Nanobody design against the lipoprotein Blc

Blc is a bacterial outer membrane lipoprotein. The site addressed here centred on a short, largely hydrophobic helical stretch and its neighbouring loops. All structures and binding effects described were computed, and none was measured experimentally.

Target sequence: MAQADYLPHQTVEGEQPLPPVAQLDVERYLGTWNQLAAIPQIFTLQCARNVQAQYGLIDATAISVINTCQTWLRRTSRIEGFALVLDTETNAQLRVEFPSVPFSAGEEVNYVVTYIDEDYTWALVGDPERSSGFVLARDKHFSREQWQEVRQIVEARGYNSWRFWTTPTTGGKPVSLPLSIF

Starting nanobody (VHH) sequence: EVQLVESGGGLVQPGGSLRLSCAASGRTDDILMMAWFRQAPGQEREFVAGIAVYGGMILYADSVRGRFTNSRDNSKNTLYLQMNSLRAEDTAVYYCAAVVNGGFGSPGGARSYQYWGQGTLVTVSS

Here is the predicted structure of the unmutated complex.
């Protein structure tokens, strides 16, 4: 397994919060997304490959969330939660909560869709402070050119691309690599 | 329950080196990540370095990258922090922390970690 300096803490004075897209079509956003890259989070450290999110409609401002992955022990890990649309002007600033997690409750935005392509084939999501970030795609792979586009958009949103690592995915990249190499 | 015991702190001159150790005992099978945090007087605990038990990922705070080396002895459940080129601003109590299966949050956030050691003092002074 590769070892690398990974989580450089970079604070930019006067930096604006991660901006949402102007409009998110919630109906088009529903369904299954593959996480193809992310900034590591504690929950996903158990995940060896195939991180997925499944979104469904609960009502006008609430979305069901099911996150799954395959663990290092070759089991499926699954967690269920919901997302509340807190900004109905954009629909792109949400609060995601997982009731089974002791510290999940809160009222602030923690899920910002900051990029999504015209065809809703991939998206960049983070939180306002950029302490998290992940790349979601309908497909399980990107071409080299698509990875370069992803890196450029990640950087344009104020992230340091070396904080993002590809998520091993069956039918996609088989190993975890820093996004900065593209 | 997981118990964490740090050692290796002390007084050192600027430019010097120290090696911290953190021995984990108890129910160590469930550990996902071990990390070092530090707390200077009047400040909140801040992330220094961490290592994931699975996958081999090693994380560093930007302020220590290139100077500190985080490592883990797989057979002993022991986390090490080799601190080189020490500076006055590295003066702090250094804490070992661990998070187990079911944990949540950012690897850099102190609230993500469930188990903590007692701390070991590192003083960098002329």
């Amino acid at each position: 397994m590769a070892q690398a300096d990974y989580l450089p803490h970079q604070t930019v004075e006067g930096e604006q919060p991660l901006p949402p897209v102007a409009q998110l079509d919630v109906e088009r956003y529903l369904g299954t997304w593959n996480q193809l890259a992310a900034i590591p989070q504690i929950f996903t450290l158990q995940c060896a490959r195939n991180v997925q999110a499944q979104y469904g409609l609960i009502d006008a401002t609430a979305i069901s969330v099911i996150n799954t992955c395959q663990t290092w022990l070759r089991r499926t890990s699954r967690i269920e939660g919901f997302a509340l649309v807190l900004d109905t002007e954009t629909n792109a600033q949400l609060r995601v909560e997982f009731p089974s997690v002791p510290f999940s409750a809160g009222e602030e935005v923690n899920y910002v869709v900051t990029y999504i392509d015209e065809d809703y084939t991939w998206a960049l999501v983070g939180d306002p402070e950029r302490s998290s970030g992940f790349v979601l795609a309908r497909d399980k792979h990107f071409s080299r050119e698509q990875w370069q586009e992803v890196r450029q958009i990640v950087e344009a949103r104020g992230y340091n691309s070396w904080r993002f690592w590809t998520t091993p995915t069956t039918g996609g990249k088989p190993v975890s690599l820093p996004l900065s190499i593209f | 329950e997981v118990q964490l015991v740090e050692s290796g702190g002390g007084l050192v001159q600027p430019g010097g080196s120290l090696r911290l150790s953190c021995a984990a005992s108890g129910r160590t099978d469930d550990i996902l990540m071990m990390a070092w945090f530090r707390q200077a007087p009047g400040q909140e605990r801040e992330f220094v370095a961490g290592i994931a038990v699975y996958g081999g990922m090693i994380l560093y705070a930007d302020s220590v990258r290139g100077r500190f080396t985080n490592s883990r002895d797989n057979s002993k459940n022991t986390l090490y922090l080799q601190m080189n080129s020490l500076r006055a601003e590295d003066t702090a109590v250094y804490y070992c922390a661990a998070v187990v299966n079911g944990g949540f949050g950012s690897p850099g956030g102190a609230r993500s970690y469930q188990y903590w050691g007692q701390g070991t003092l590192v003083t960098v002074s002329s």

Numbering ran sequentially along each chain, without an antibody scheme. In the starting model, binder CDR1 residues L32 and M33 lay against target Q46 and L45, respectively. CDR2 reached target W72, P40 and the N-terminal segment, while CDR3 covered target P40 to F43, I79 and V101. Each step made substitutions in the best design so far, and these were carried forward only where stated.

1. Y54F+G55D changed two adjacent CDR2 residues. Binder Y54 had rested on target W72, and G55 had grazed target M1 and W72. Predicted binding was much weaker, and the variant could not be placed reliably on the target. Losing the tyrosine hydroxyl or replacing a flexible glycine with an acid could each have been responsible.

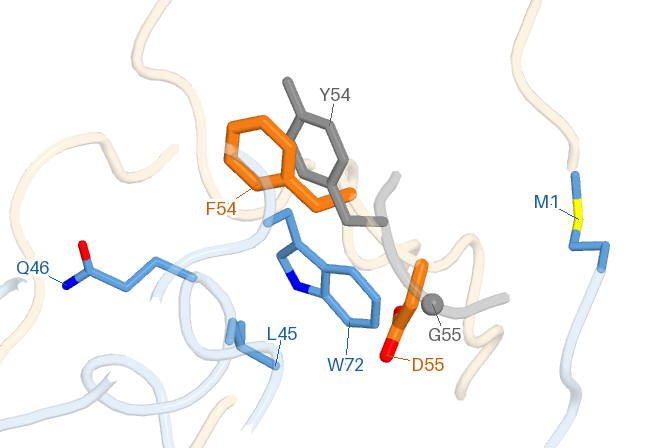
Y54F+G55D near target M1, L45, Q46 and W72, with old side chains in gray, new ones in orange and target residues in blue. Only one of the repeated predictions is pictured each time, with dashes for its possible hydrogen bonds; the text goes by what most predictions agree on, which may be fewer bonds.

2. M57I+G103S replaced a CDR2 methionine that lay against target P40 and a CDR3 glycine in marginal contact with target I42 and F43. Predicted binding was essentially unchanged, so the starting design stayed. Binder I57 reached both P40 and W165 of the target, and S103 formed a backbone-to-backbone hydrogen bond with target F43. The binder also shifted, parting its L32 from target Q46 and its R65 from target D5, so gains and losses may have cancelled.

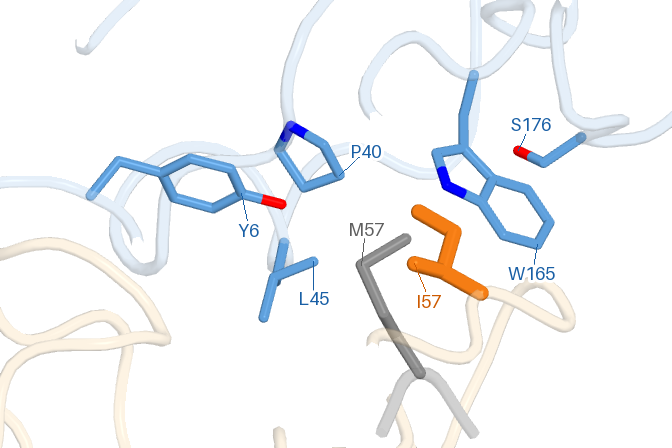
M57I with target Y6, P40, L45, W165 and S176.

3. M57W+I58F put two aromatic rings into CDR2, where M57 had contacted target P40 and I58 target Q3. Computed binding went down sharply. No dependable bound arrangement emerged, possibly because two adjacent rings needed more room than this surface offered.

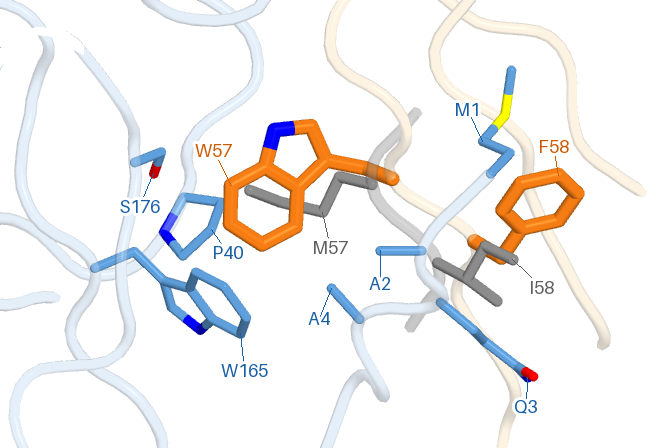
M57W+I58F with target M1 to A4, P40, W165 and S176.

4. G55E+L59R introduced two charges into CDR2. Binder G55 had sat at the edge of target M1 and W72, and L59 against target Y6. The predicted effect was strongly negative, leaving no trustworthy complex to inspect. Long charged side chains may have been a poor match for these mostly nonpolar neighbours.

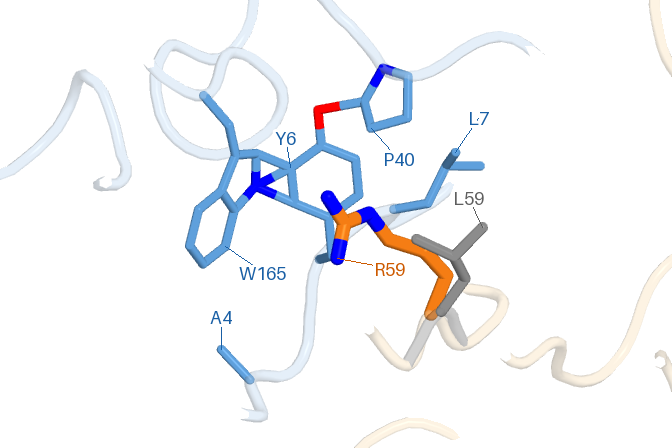
L59R overlaid on the earlier design's pose, with target A4, Y6, L7, P40 and W165.

5. G103S+P107V altered CDR3, where G103 had brushed target I42 and F43 and P107 had covered target P40, Q41 and I42. Predicted affinity was higher, and this became the best design so far. Both new residues kept their predecessors' partners, but the binder moved. Its L32 traded target Q46 for L45, its L59 traded target Y6 for P40, its M57 gained target W165, and its R65 left target D5. Removing the proline's backbone constraint may have let the binder settle onto more hydrophobic surface, although neither substitution was tested alone.

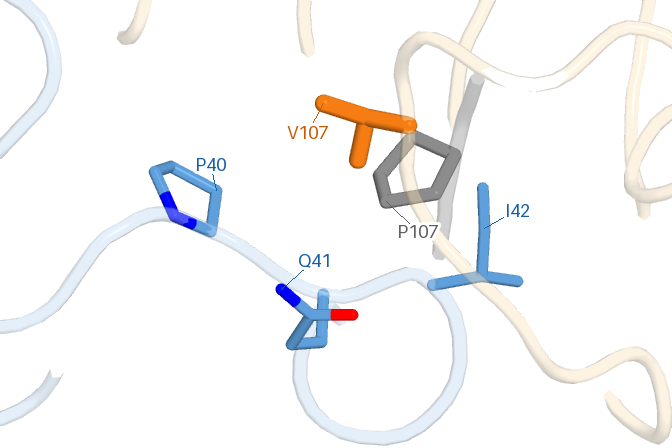
P107V with target P40, Q41 and I42.

6. I58L+F104R changed a CDR2 isoleucine that now skimmed target W165 and a CDR3 phenylalanine seated on target V101 and P102. Predicted binding was reduced. In the shifted complex, binder L58 met target Q3 and R104 lay on target F43 and V101, while framework residue D62 lost its contact with target W162. Placing a charge among hydrophobic side chains was a plausible cost, though the leucine could also have contributed.

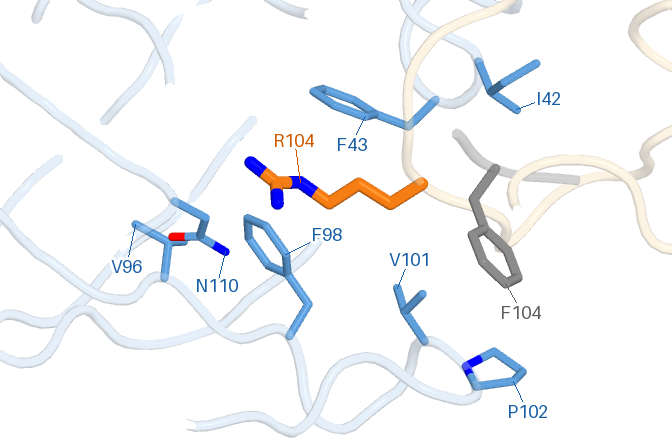
F104R with target residues including F43, F98, V101 and P102.

7. A110V+R111K made two conservative changes in CDR3. Binder A110 had only light contact with target A4, and R111 with target A4 and D5. Computed binding stayed about level, and the pair was not kept. Neither new residue held a persistent contact, suggesting that these positions lay outside the working interface.

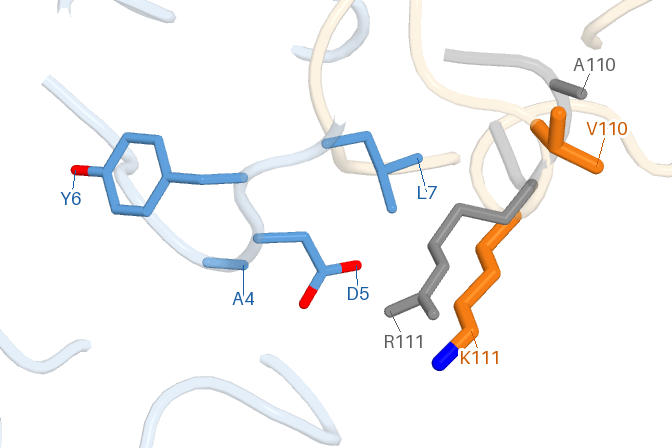
A110V+R111K with target A4, D5, Y6 and L7.

8. S106R+Y113P replaced two CDR3 residues with faint contacts, S106 to target Q41 and I42 and Y113 to target I42. Predicted affinity was far lower, and the binder's position became uncertain. Proline removes a backbone hydrogen-bond donor and might have distorted the base of the loop, but this step could not separate the two substitutions.

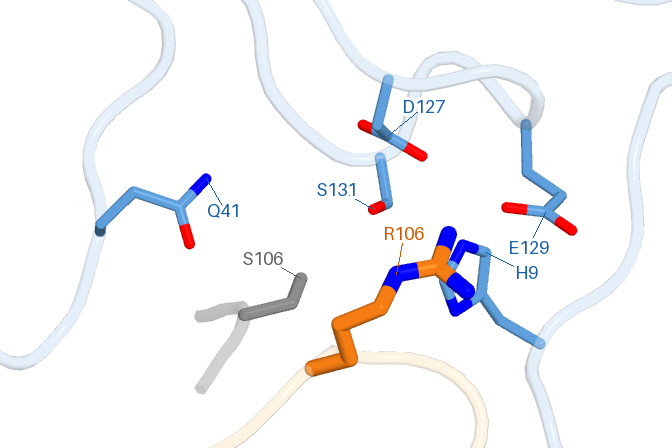
S106R overlaid on the earlier design's pose, with target H9, Q41, D127, E129 and S131.

9. Y54T+S106Q exchanged the tyrosine lying on target W72 and the serine bordering target Q41 and I42. The predicted effect was negative. With the binder repositioned, T54 still touched target W72 and hydrogen-bonded to it, while Q106 contacted target Q3, Y6 and S131 and hydrogen-bonded to target Q41. These added contacts did not explain the decline, though threonine may have been a poor substitute for a broad ring against tryptophan.

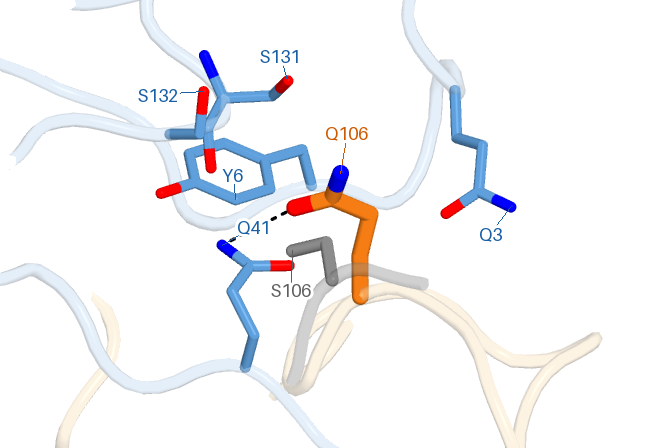
S106Q with target Q3, Y6, Q41, S131 and S132.

10. I58A+Y113F trimmed two binder side chains that only grazed the target, I58 at target W165 and Y113 at target I42. Computed binding fell steeply, with no well-defined complex. Such slight contacts could not account for this, and one or both residues may instead have supported the binder's own loops.

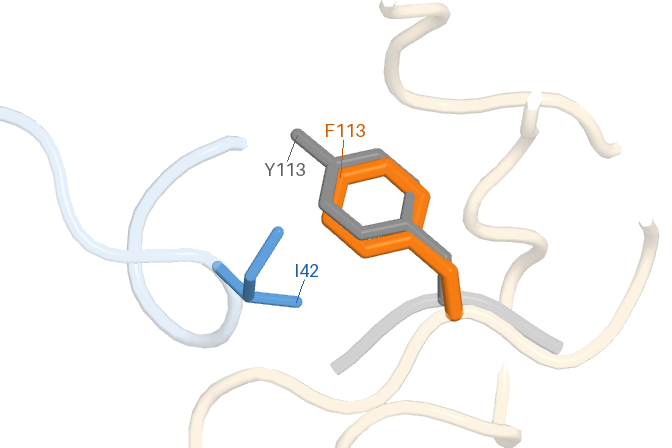
Y113F overlaid on the earlier design's pose, with target I42.

11. G55R+S112F enlarged two small binder residues. G55 had been just within reach of target W72 and S176, and S112 had sat against target I42. Predicted binding was greatly reduced, and no reliable placement was found. Crowding at either position was a possible cause. Every replacement of G55 so far had added both bulk and charge, always alongside another substitution.

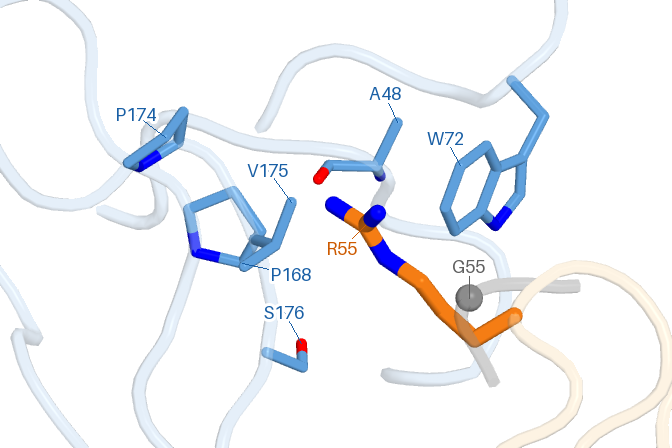
G55R overlaid on the earlier design's pose, with target residues including W72 and S176.

12. L32G+V107L removed the CDR1 side chain resting on target L45 and lengthened the CDR3 side chain covering target P40, Q41 and I42. The variant had much lower predicted affinity and no settled binding mode. It may have missed the leucine-to-leucine contact, or the longer residue at binder position 107 may not have fitted.

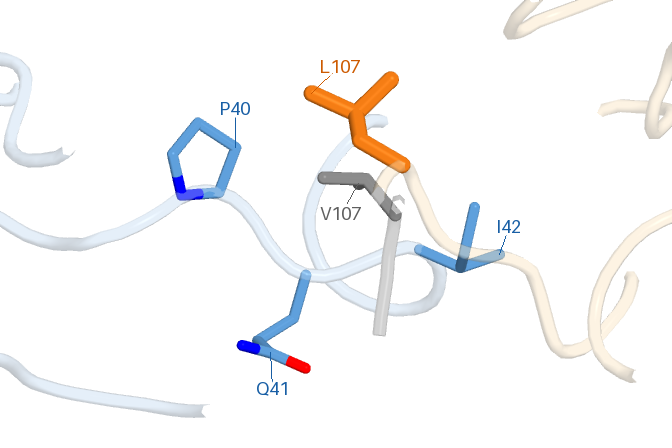
V107L overlaid on the earlier design's pose, with target P40, Q41 and I42.

13. L32T+S103Y again replaced the leucine on target L45, together with the serine lightly touching target I42 and F43. Predicted binding was far weaker, and the complex was too uncertain for contacts to be read. Threonine offered less hydrophobic surface, while tyrosine might have crowded the target helix.

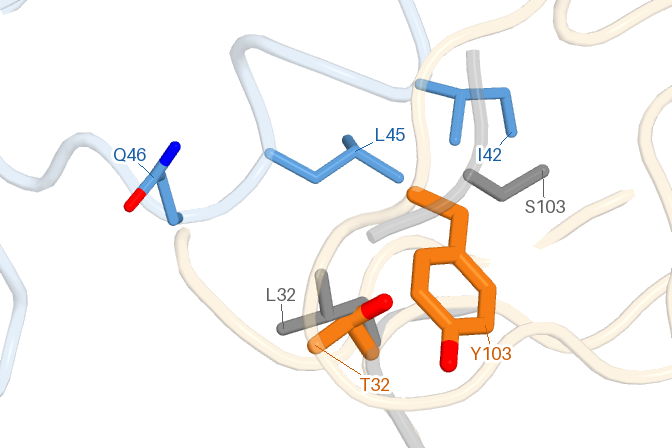
L32T+S103Y overlaid on the earlier design's pose, with target I42, L45 and Q46.

14. Y54N+Y113W changed two binder tyrosines, the first lying against target W72 and the second at the fringe of target I42. A large negative effect was predicted, with no convincing bound orientation. Loss of the ring at binder position 54 would fit step 9, but the bulkier tryptophan could equally have disturbed CDR3.

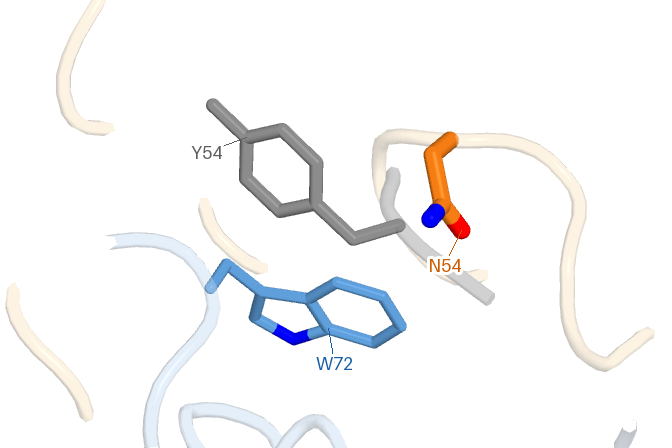
Y54N overlaid on the earlier design's pose, with target W72.

15. G102L+S106R lengthened two CDR3 residues. G102 had made no lasting target contact, and S106 had only skimmed target Q41 and I42. Predicted binding was stronger, making this the best design so far. Binder L102 now lay on target F43 and Q46, and R106 on target S131. As the binder shifted, its F104 left target P102 and gained I79 and F98, and its S103 formed a backbone-to-backbone hydrogen bond with target F43. Binder G105 lost its backbone bond to target I42, and L59 its contact with target W165. Fuller coverage of the hydrophobic patch around target F43 probably outweighed the losses, though the credit belonged to the pair. The presence of R106 here pointed to Y113P as the likelier problem in step 8.

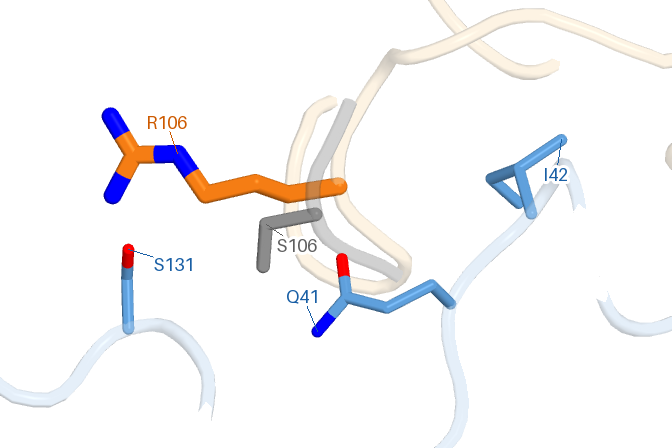
S106R with target Q41, I42 and S131.

16. M57L+S103M replaced the methionine spanning target P40, W165 and S176 and the serine whose backbone bonded to target F43. Computed binding went down by a wide margin. Binder L57 kept target P40 and W165 but not S176, while M103 kept the backbone bond and added contact with target I42. The binder moved, drawing its L32 off target L45 and its V107 off target I42 and onto P40. Its L59 regained target W165, and its G105 the bond to target I42. The lost hydrophobic contacts may have mattered, but this mixed exchange did not explain the size of the drop.

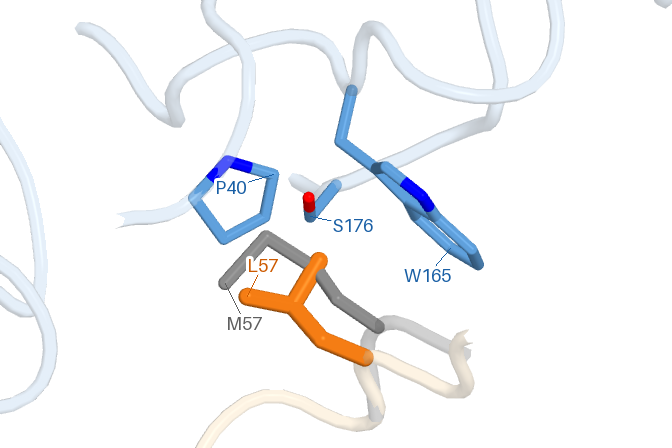
M57L with target P40, W165 and S176.

The best design overall came from step 15 and carried G102L+G103S+S106R+P107V. Its predicted binding was much stronger than that of the starting nanobody, and its interface was modelled with confidence.

Final sequence: EVQLVESGGGLVQPGGSLRLSCAASGRTDDILMMAWFRQAPGQEREFVAGIAVYGGMILYADSVRGRFTNSRDNSKNTLYLQMNSLRAEDTAVYYCAAVVNLSFGRVGGARSYQYWGQGTLVTVSS

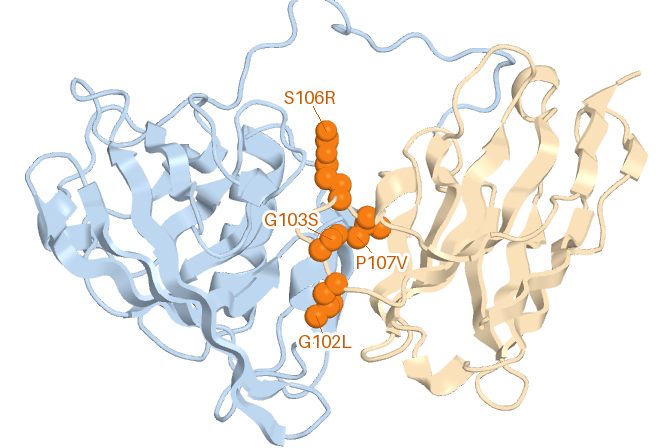
The whole final complex, with the target in pale blue, the binder in pale orange and side chains that differ from the start as orange spheres.

Overall, the predictions favored hydrophobic coverage of target I42, F43 and L45. In CDR3 this meant a leucine at 102 on target F43, an aromatic ring at 104 among target F43, I79, F98 and V101, and compact residues (V99, V107 and S112) on target I42. A small serine at binder position 103 bonded to the target backbone, and an arginine at 106 reached target S131. In CDR1, nonpolar L32 and M33 covered target L45. CDR2 supplied a tyrosine at 54 for target W72, a flexible methionine at 57 for target P40, W165 and S176, a backbone bond from I58 to target W165, and a leucine at 59 for target P40. Framework residues D62 and R65 lay on target W162, with D62 also hydrogen-bonding to target N160.

The predictions disfavored variants that put charge at binder positions 55, 59 or 104, shrank L32, placed bulky side chains at 103 or 112, or replaced Y54 or Y113. Because the substitutions came in pairs, these cautions applied to combinations and were only suggestive for any single position.